# Side-chain swaps in an antibody Fv directed at an ArsR family regulator

A glutamate near the start of the target's first helix stood out in the modelled site, ringed by tyrosines and arginines from the starting antibody. The target was a bacterial regulatory protein of the ArsR family, from Bacteroidota. All structures and binding outcomes described here were computational estimates, and none was measured.

Target sequence: MGVTKKHIFSERHNELAQAAKVLAHPARIAILEHISKQEGCICTDLVDEIGLAQPTISQHLNEIKKVGLLKGTFEGKTLCYCINEERWEELQQLFLSFFKNINQNCC

Starting Fv: VH: EVQLVESGGGLVQPGGSLRLSCAASGFSFDYRYMNWVRQAPGKGLEWVSYINGNGAYIYYADSVKGRFTISRDNAKNSLYLQMNSLRAEDTAVYYCARREFLSSGNDPTYSLAYWGQGTLVTVSS VL: DIVMTQSPLSLPVTPGEPASISCRSSQSLLEIPNGTLLDWYLQKPGQSPQLLIYLASGRASGVPDRFSGSGSGTDFTLKISRVEAEDVGVYYCMQSLFPRTFGQGTRLEIK

Computed backbone of the complex, before any changes:
Amino acid sequence: MGVTKKHIFSERHNELAQAAKVLAHPARIAILEHISKQEGCICTDLVDEIGLAQPTISQHLNEIKKVGLLKGTFEGKTLCYCINEERWEELQQLFLSFFKNINQNCC
Amino acid sequence: EVQLVESGGGLVQPGGSLRLSCAASGFSFDYRYMNWVRQAPGKGLEWVSYINGNGAYIYYADSVKGRFTISRDNAKNSLYLQMNSLRAEDTAVYYCARREFLSSGNDPTYSLAYWGQGTLVTVSS
Amino acid sequence: DIVMTQSPLSLPVTPGEPASISCRSSQSLLEIPNGTLLDWYLQKPGQSPQLLIYLASGRASGVPDRFSGSGSGTDFTLKISRVEAEDVGVYYCMQSLFPRTFGQGTRLEIK
């Protein structure tokens, strides 16, 4: 009896799940909304804006960056973050595609 | 302009190792899925491996699994393929290719829209 | 792995005439809601492959109107309405559902 490894999930399943996981925290939603309102990149401490300790904010920023929604750049030793508009549109379309194909003829 | 330039190919004996590199420019590399595809002389295309932007999702073709390791260095905009325990059937031109994520106005795609020029690996005694 | 089978493997064509290449997958390539994950590539002599068709029927940027893709499920077709000398090369179908496999290739030649 042979055992052949098979993919359980497609590339799309994994990508959508990773994107959804990033959005599954109110702090990350708040951070994204704050940054999306700015003109250009934000280099300032988010502690006052979000009300969380800096190490916690840094952890959330790293989670958001994993899916490409933020671009990080350095100005000296300060890390600045911008919305990655191209990636924002891509993930928007990924979620829209997921939700648009509802089969109403169940059963 | 999107550019992908492979390097590191050469002549190696069976059982040997090589490390291929692909230098990327002209796009934001750090979240793009990257692929290796190979083509044996006079033969068709064979997909080898892909890696997602942060390295969390990595897949290999069965023909190379356990012998090849795909990796990336986002600080250097570089993709790598470490090839160990090389065999004669690994002789091929190796291409690096970037996945196109979306077509305008359509569903997401998983197509390989950008290709390098390839680097030749020859495994021979 | 999903096996992709192309037909014919060699296709001599008179310039100006149509050409048709068939591709069959060992399982359905439809991934609701994402569509049909079937691509067509052309590799011209001495060049890297280039994307022609994505999602079974979408033309990639810069691809002339004479190229069209069709099909669903497991049976797909690439058509060239009027073959030109620049169309010479090897045509590959590829599935990207799990993870990626190419067909064997169809060599199009001018006779």

Residues are numbered sequentially along each chain, not by an antibody scheme. H: and L: mark the heavy and light chains, and residues without a prefix belong to the target.

Initially that glutamate, E11, formed salt bridges with H:R99 and L:R100 and lay against H:Y33, H:Y50 and H:Y110. On another helix, E86 and E90 paired with H:R32, and L94 met H:F101 and H:P108. Each design was made from the running best, beginning with this Fv.

## H:D107Y

The swap H:D107Y, in CDR-H3, left predicted binding about the same. The aspartate had formed a salt bridge with K100, whereas the tyrosine rested against N101. The binder shifted, bringing H:F101 onto Q93 and taking H:P108 off L94. Gains and losses may have cancelled, and the swap was not kept.

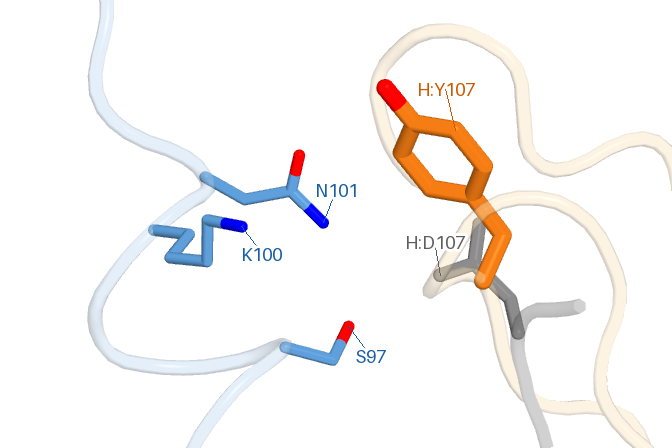
H:D107Y is shown with the old side chain in gray, the new one in orange, and target residues S97, K100 and N101 in blue. Here and below, any dashes link polar atoms that lie close in one sampled model; only those that persist from model to model count as bonds in the text.

## H:L102K

With H:L102K, also in CDR-H3, the design was level with the running best by the score. The leucine had leaned on E90 and Q93, but the lysine found no lasting partner, despite a charge complementary to E90. The leucine's packing therefore seemed to contribute little, and the starting Fv was retained.

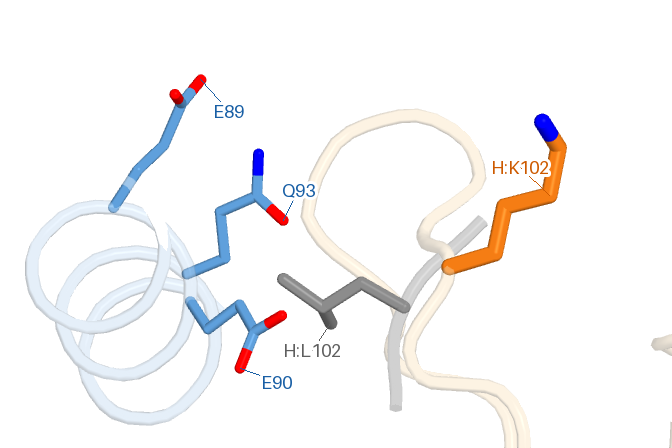
H:L102K is shown beside target residues E89, E90 and Q93.

## H:L102V+L:N34G+L:F98S

Combining H:L102V+L:N34G+L:F98S made no clear difference in silico. The valine gave up E90 and Q93, the glycine in CDR-L1 left R12 and only grazed S97 and N101, and the serine in CDR-L3 lost the ring's packing against H7, F9 and S10. In the altered pose, H:S103 hydrogen-bonded to Q93 and H:N106 reached K100, which perhaps compensated for the smaller side chains. None of the swaps was carried forward.

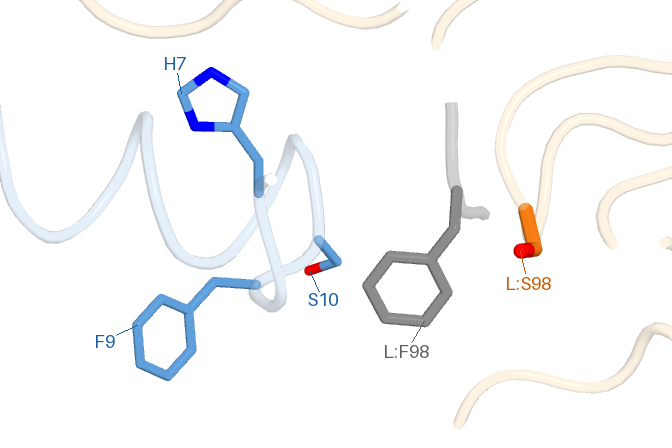
L:F98S appears with H7, F9 and S10 of the target.

## H:R32S+H:N54H+H:P108Y

The design H:R32S+H:N54H+H:P108Y underperformed the running best in silico. Serine in CDR-H1 could not replace the arginine's salt bridges to E86 and E90, and the pairing of H:D107 with K100 also disappeared. The histidine settled against K66, and the tyrosine added R12 to the proline's contacts with L94 and S97. Lost charge pairing may have outweighed the extra packing, although no swap was isolated. The design was set aside.

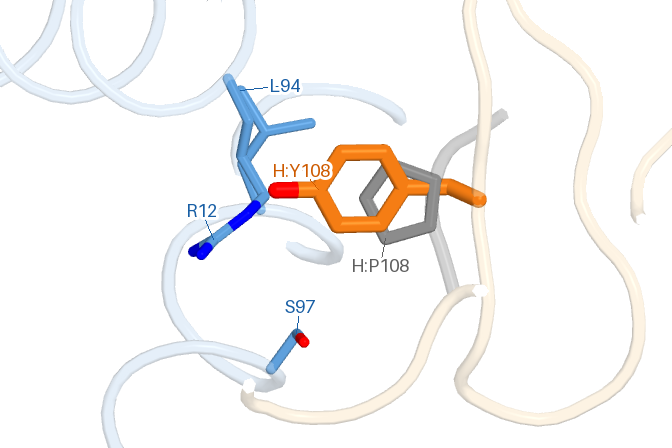
H:P108Y is drawn among target residues R12, L94 and S97.

## H:R32I+H:F101L+H:Y110L

Together, H:R32I+H:F101L+H:Y110L were predicted to diminish binding greatly. The arginine had paired with E86 and E90, the phenylalanine had spanned E15, E90 and L94, and the tyrosine had covered E11 and R12. The new complex could not be modelled reliably, so its contacts offered no explanation. Removing a charge and both rings plausibly weakened the hold on both helices at once, and the starting Fv remained the running best.

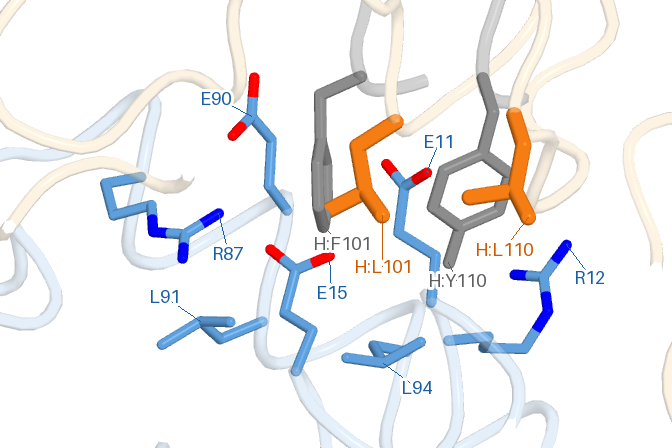
H:F101L and H:Y110L are shown with target residues including E11, R12, E15, E90 and L94.

## H:Y33N

The swap H:Y33N, in CDR-H1, was predicted to boost binding. The tyrosine had simply lain against E11, whereas the asparagine hydrogen-bonded to it. A small amide that donates a hydrogen bond probably suited this carboxylate better than a bulky ring did. Elsewhere, L:F98 traded H7 and F9 for E11, and H:D107 lost its salt bridge to K100. This design became the running best.

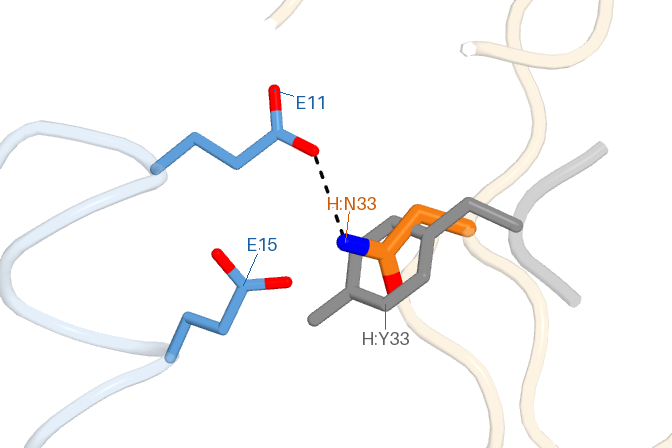
H:Y33N is shown next to target glutamates E11 and E15.

## H:R99S+H:S103K+L:P99L

By the score, H:R99S+H:S103K+L:P99L was comparable to the new running best. At the base of CDR-H3, the arginine's salt bridges with E11 and E15 gave way to a serine hydrogen bond with E11. The lysine reached Q93 and the leucine reached I8, both from positions that had lacked a stable contact, while the binder moved and H:L102 left E90 and Q93. The arginine thus appeared replaceable, though the other swaps could have masked a cost. The combination was not adopted.

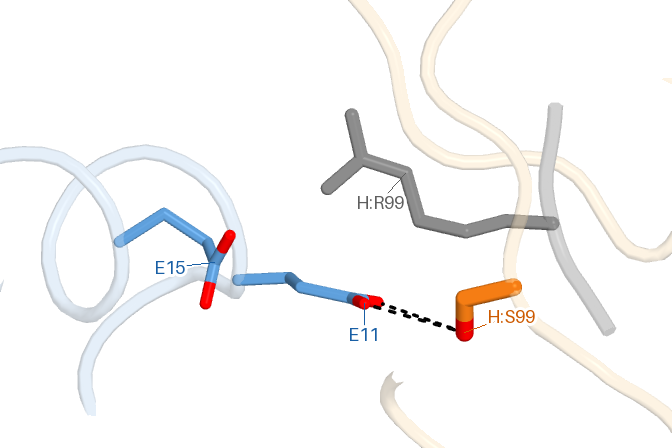
H:R99S appears with E11 and E15 of the target.

## H:Y57F

On its own, H:Y57F in CDR-H2 matched the running best in silico. Either ring lay against N14, suggesting that the hydroxyl mattered little. Nearby, H:N52 lost a hydrogen bond to Q18 without evident penalty. The running best was unchanged.

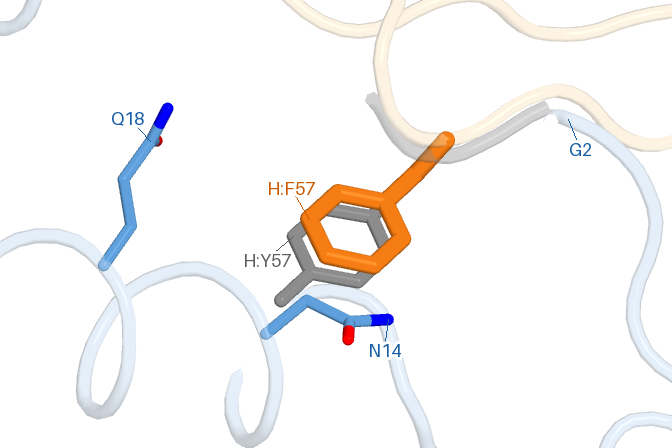
H:Y57F is drawn with target residues G2, N14 and Q18.

## H:S103K

Predicted binding hardly changed with H:S103K in CDR-H3. Neither serine nor lysine held a persistent contact, so the added charge apparently went unused. Hydrogen bonds appeared from H:Y50 to E11 and from H:D107 to S97, while H:L102 left E90 and L:F98 left S10. The swap was not retained.

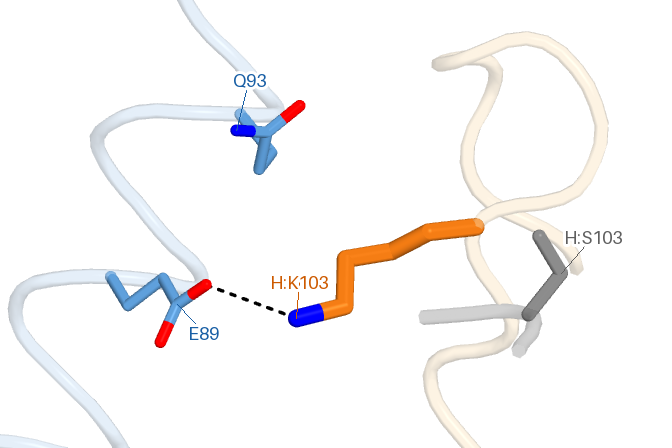
H:S103K is shown with target residues E89 and Q93.

## H:Y57F+H:R99S+H:P108V

The design H:Y57F+H:R99S+H:P108V outperformed the running best in silico. The phenylalanine touched Q18 as well as N14, and the serine again hydrogen-bonded to E11 in place of the arginine's salt bridges. In CDR-H3, the valine lay against R12 and S97, where proline had met L94 and S97. As the binder repositioned, H:Y50 hydrogen-bonded to E11, and H:F101 and H:S103 took over Q93 from H:L102.

H:Y57F had been neutral alone and H:R99S had belonged to a neutral combination, so replacing the rigid proline may have let the loop settle differently. The valine was never tested alone, however, and the swaps may have acted jointly. All three were carried forward.

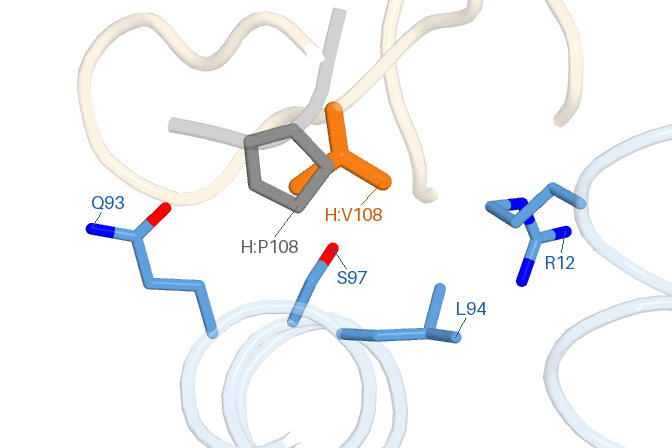
H:P108V is shown among target residues R12, Q93, L94 and S97.

## H:Y50I+H:I58T+H:D107E

With H:Y50I+H:I58T+H:D107E, the design was inferior by the score. Isoleucine in CDR-H2 still touched E11 but had no hydroxyl to bond with it. The threonine lost only a glancing contact with K5, and the longer glutamate failed to keep the aspartate's hydrogen bond to N101. The missing hydrogen bonds offered a likely explanation, though their shares could not be separated. The swaps were discarded.

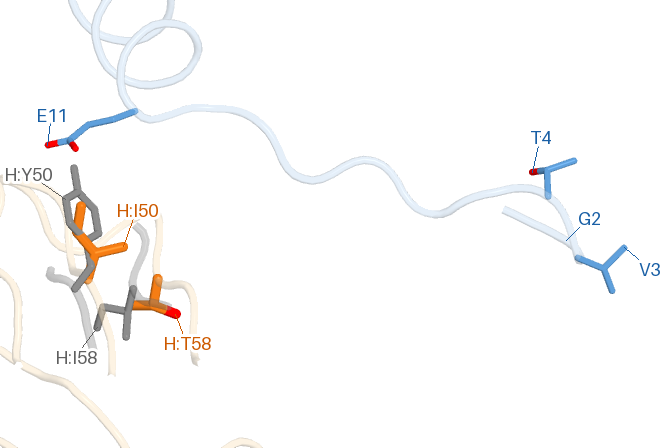
H:Y50I and H:I58T appear with target residues G2, V3, T4 and E11.

## H:A56I

The CDR-H2 swap H:A56I was neither superior nor inferior by the score. Alanine and isoleucine alike only brushed Q18, suggesting that the added bulk found no pocket to fill. The alanine stayed.

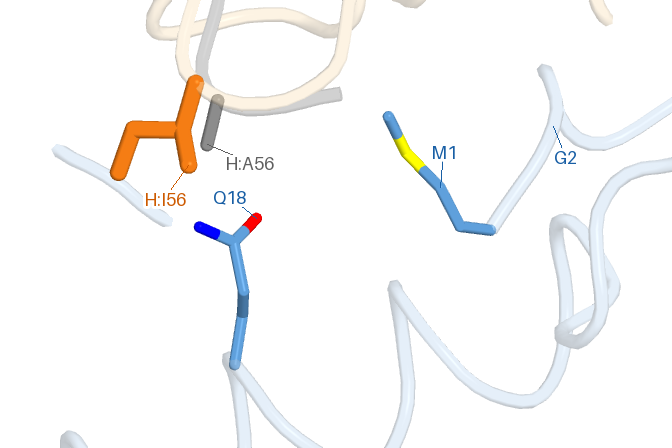
H:A56I is drawn with M1, G2 and Q18 of the target.

## H:Y110F+L:I32L+L:F98Y

The combination H:Y110F+L:I32L+L:F98Y was predicted to diminish binding. H:F110 preserved the packing against E11, R12 and E15, and the leucine merely skimmed R12. L:Y98 gained a hydrogen bond to E11 and exchanged H7 and S10 for I8, while H:Y50 lost its own bond to E11. The new hydroxyl may have displaced an existing partner of the glutamate, but a cost from the other swaps could not be excluded. The running best stood.

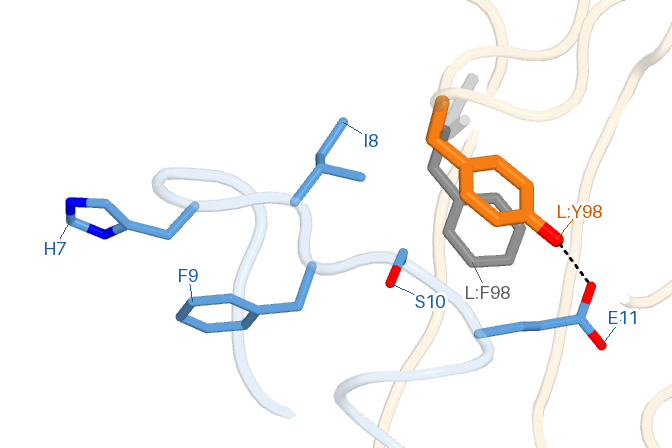
L:F98Y is shown along target residues H7, I8, F9, S10 and E11.

## H:N54K

In silico, H:N54K in CDR-H2 performed much like the running best. The asparagine's hydrogen bond to Q18 was replaced by lysine packing, and H:F57 lost touch with that glutamine. This part of the site seemed to tolerate either arrangement, and the asparagine was kept.

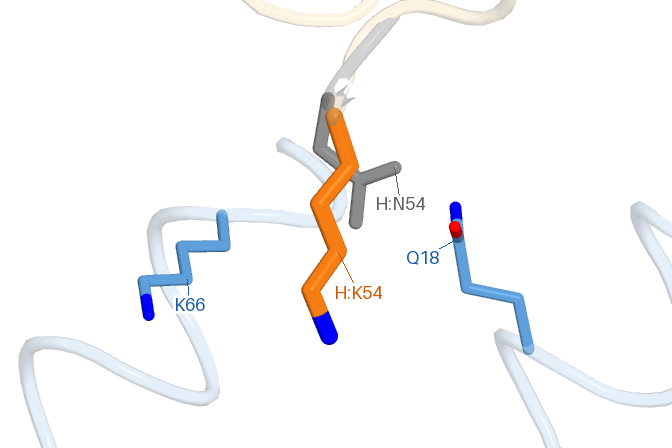
H:N54K appears beside target residues Q18 and K66.

## The resulting Fv and the preferences of the site

The best design overall carried H:Y33N+H:Y57F+H:R99S+H:P108V. It was far superior to the start by the score, although its interface was predicted with only moderate confidence.

Final Fv: VH: EVQLVESGGGLVQPGGSLRLSCAASGFSFDYRNMNWVRQAPGKGLEWVSYINGNGAFIYYADSVKGRFTISRDNAKNSLYLQMNSLRAEDTAVYYCARSEFLSSGNDVTYSLAYWGQGTLVTVSS VL: DIVMTQSPLSLPVTPGEPASISCRSSQSLLEIPNGTLLDWYLQKPGQSPQLLIYLASGRASGVPDRFSGSGSGTDFTLKISRVEAEDVGVYYCMQSLFPRTFGQGTRLEIK

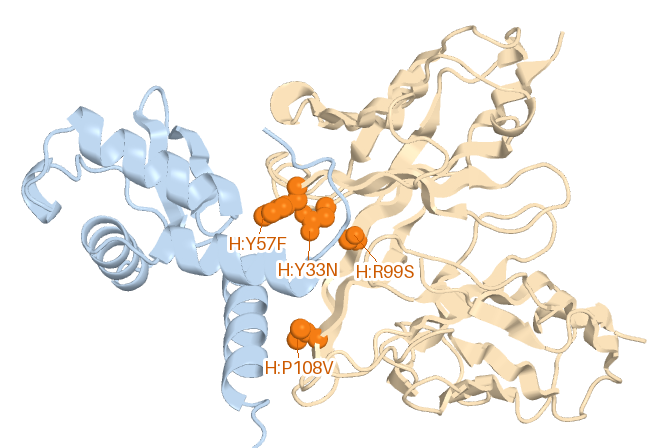
The whole final complex is shown with the target in pale blue, the binder in pale orange, and side chains that differ from the start as orange spheres.

The predictions favored surrounding E11 with hydrogen-bond donors: a small amide at H:33, hydroxyls at H:50 and H:99, and the charged L:R100. Of these, only the asparagine's benefit was isolated. The favored interface also kept H:R32 against E86 and E90, L:E31 against R12, and aromatic rings at H:101 and H:110 against the helices, with a compact valine at H:108 meeting R12 and S97.

Single swaps at H:54, H:56, H:57, H:102, H:103 and H:107 made little difference, including every lysine introduced alone. The changes to avoid were inferred only from combinations: removing the charge at H:32, especially along with the CDR-H3 rings; losing the hydrogen bonds of H:Y50 and H:D107 together; and adding a hydroxyl at L:98 while removing one at H:110. Overall, the predictions favored well-placed polar partners for E11 over added bulk or positive charge.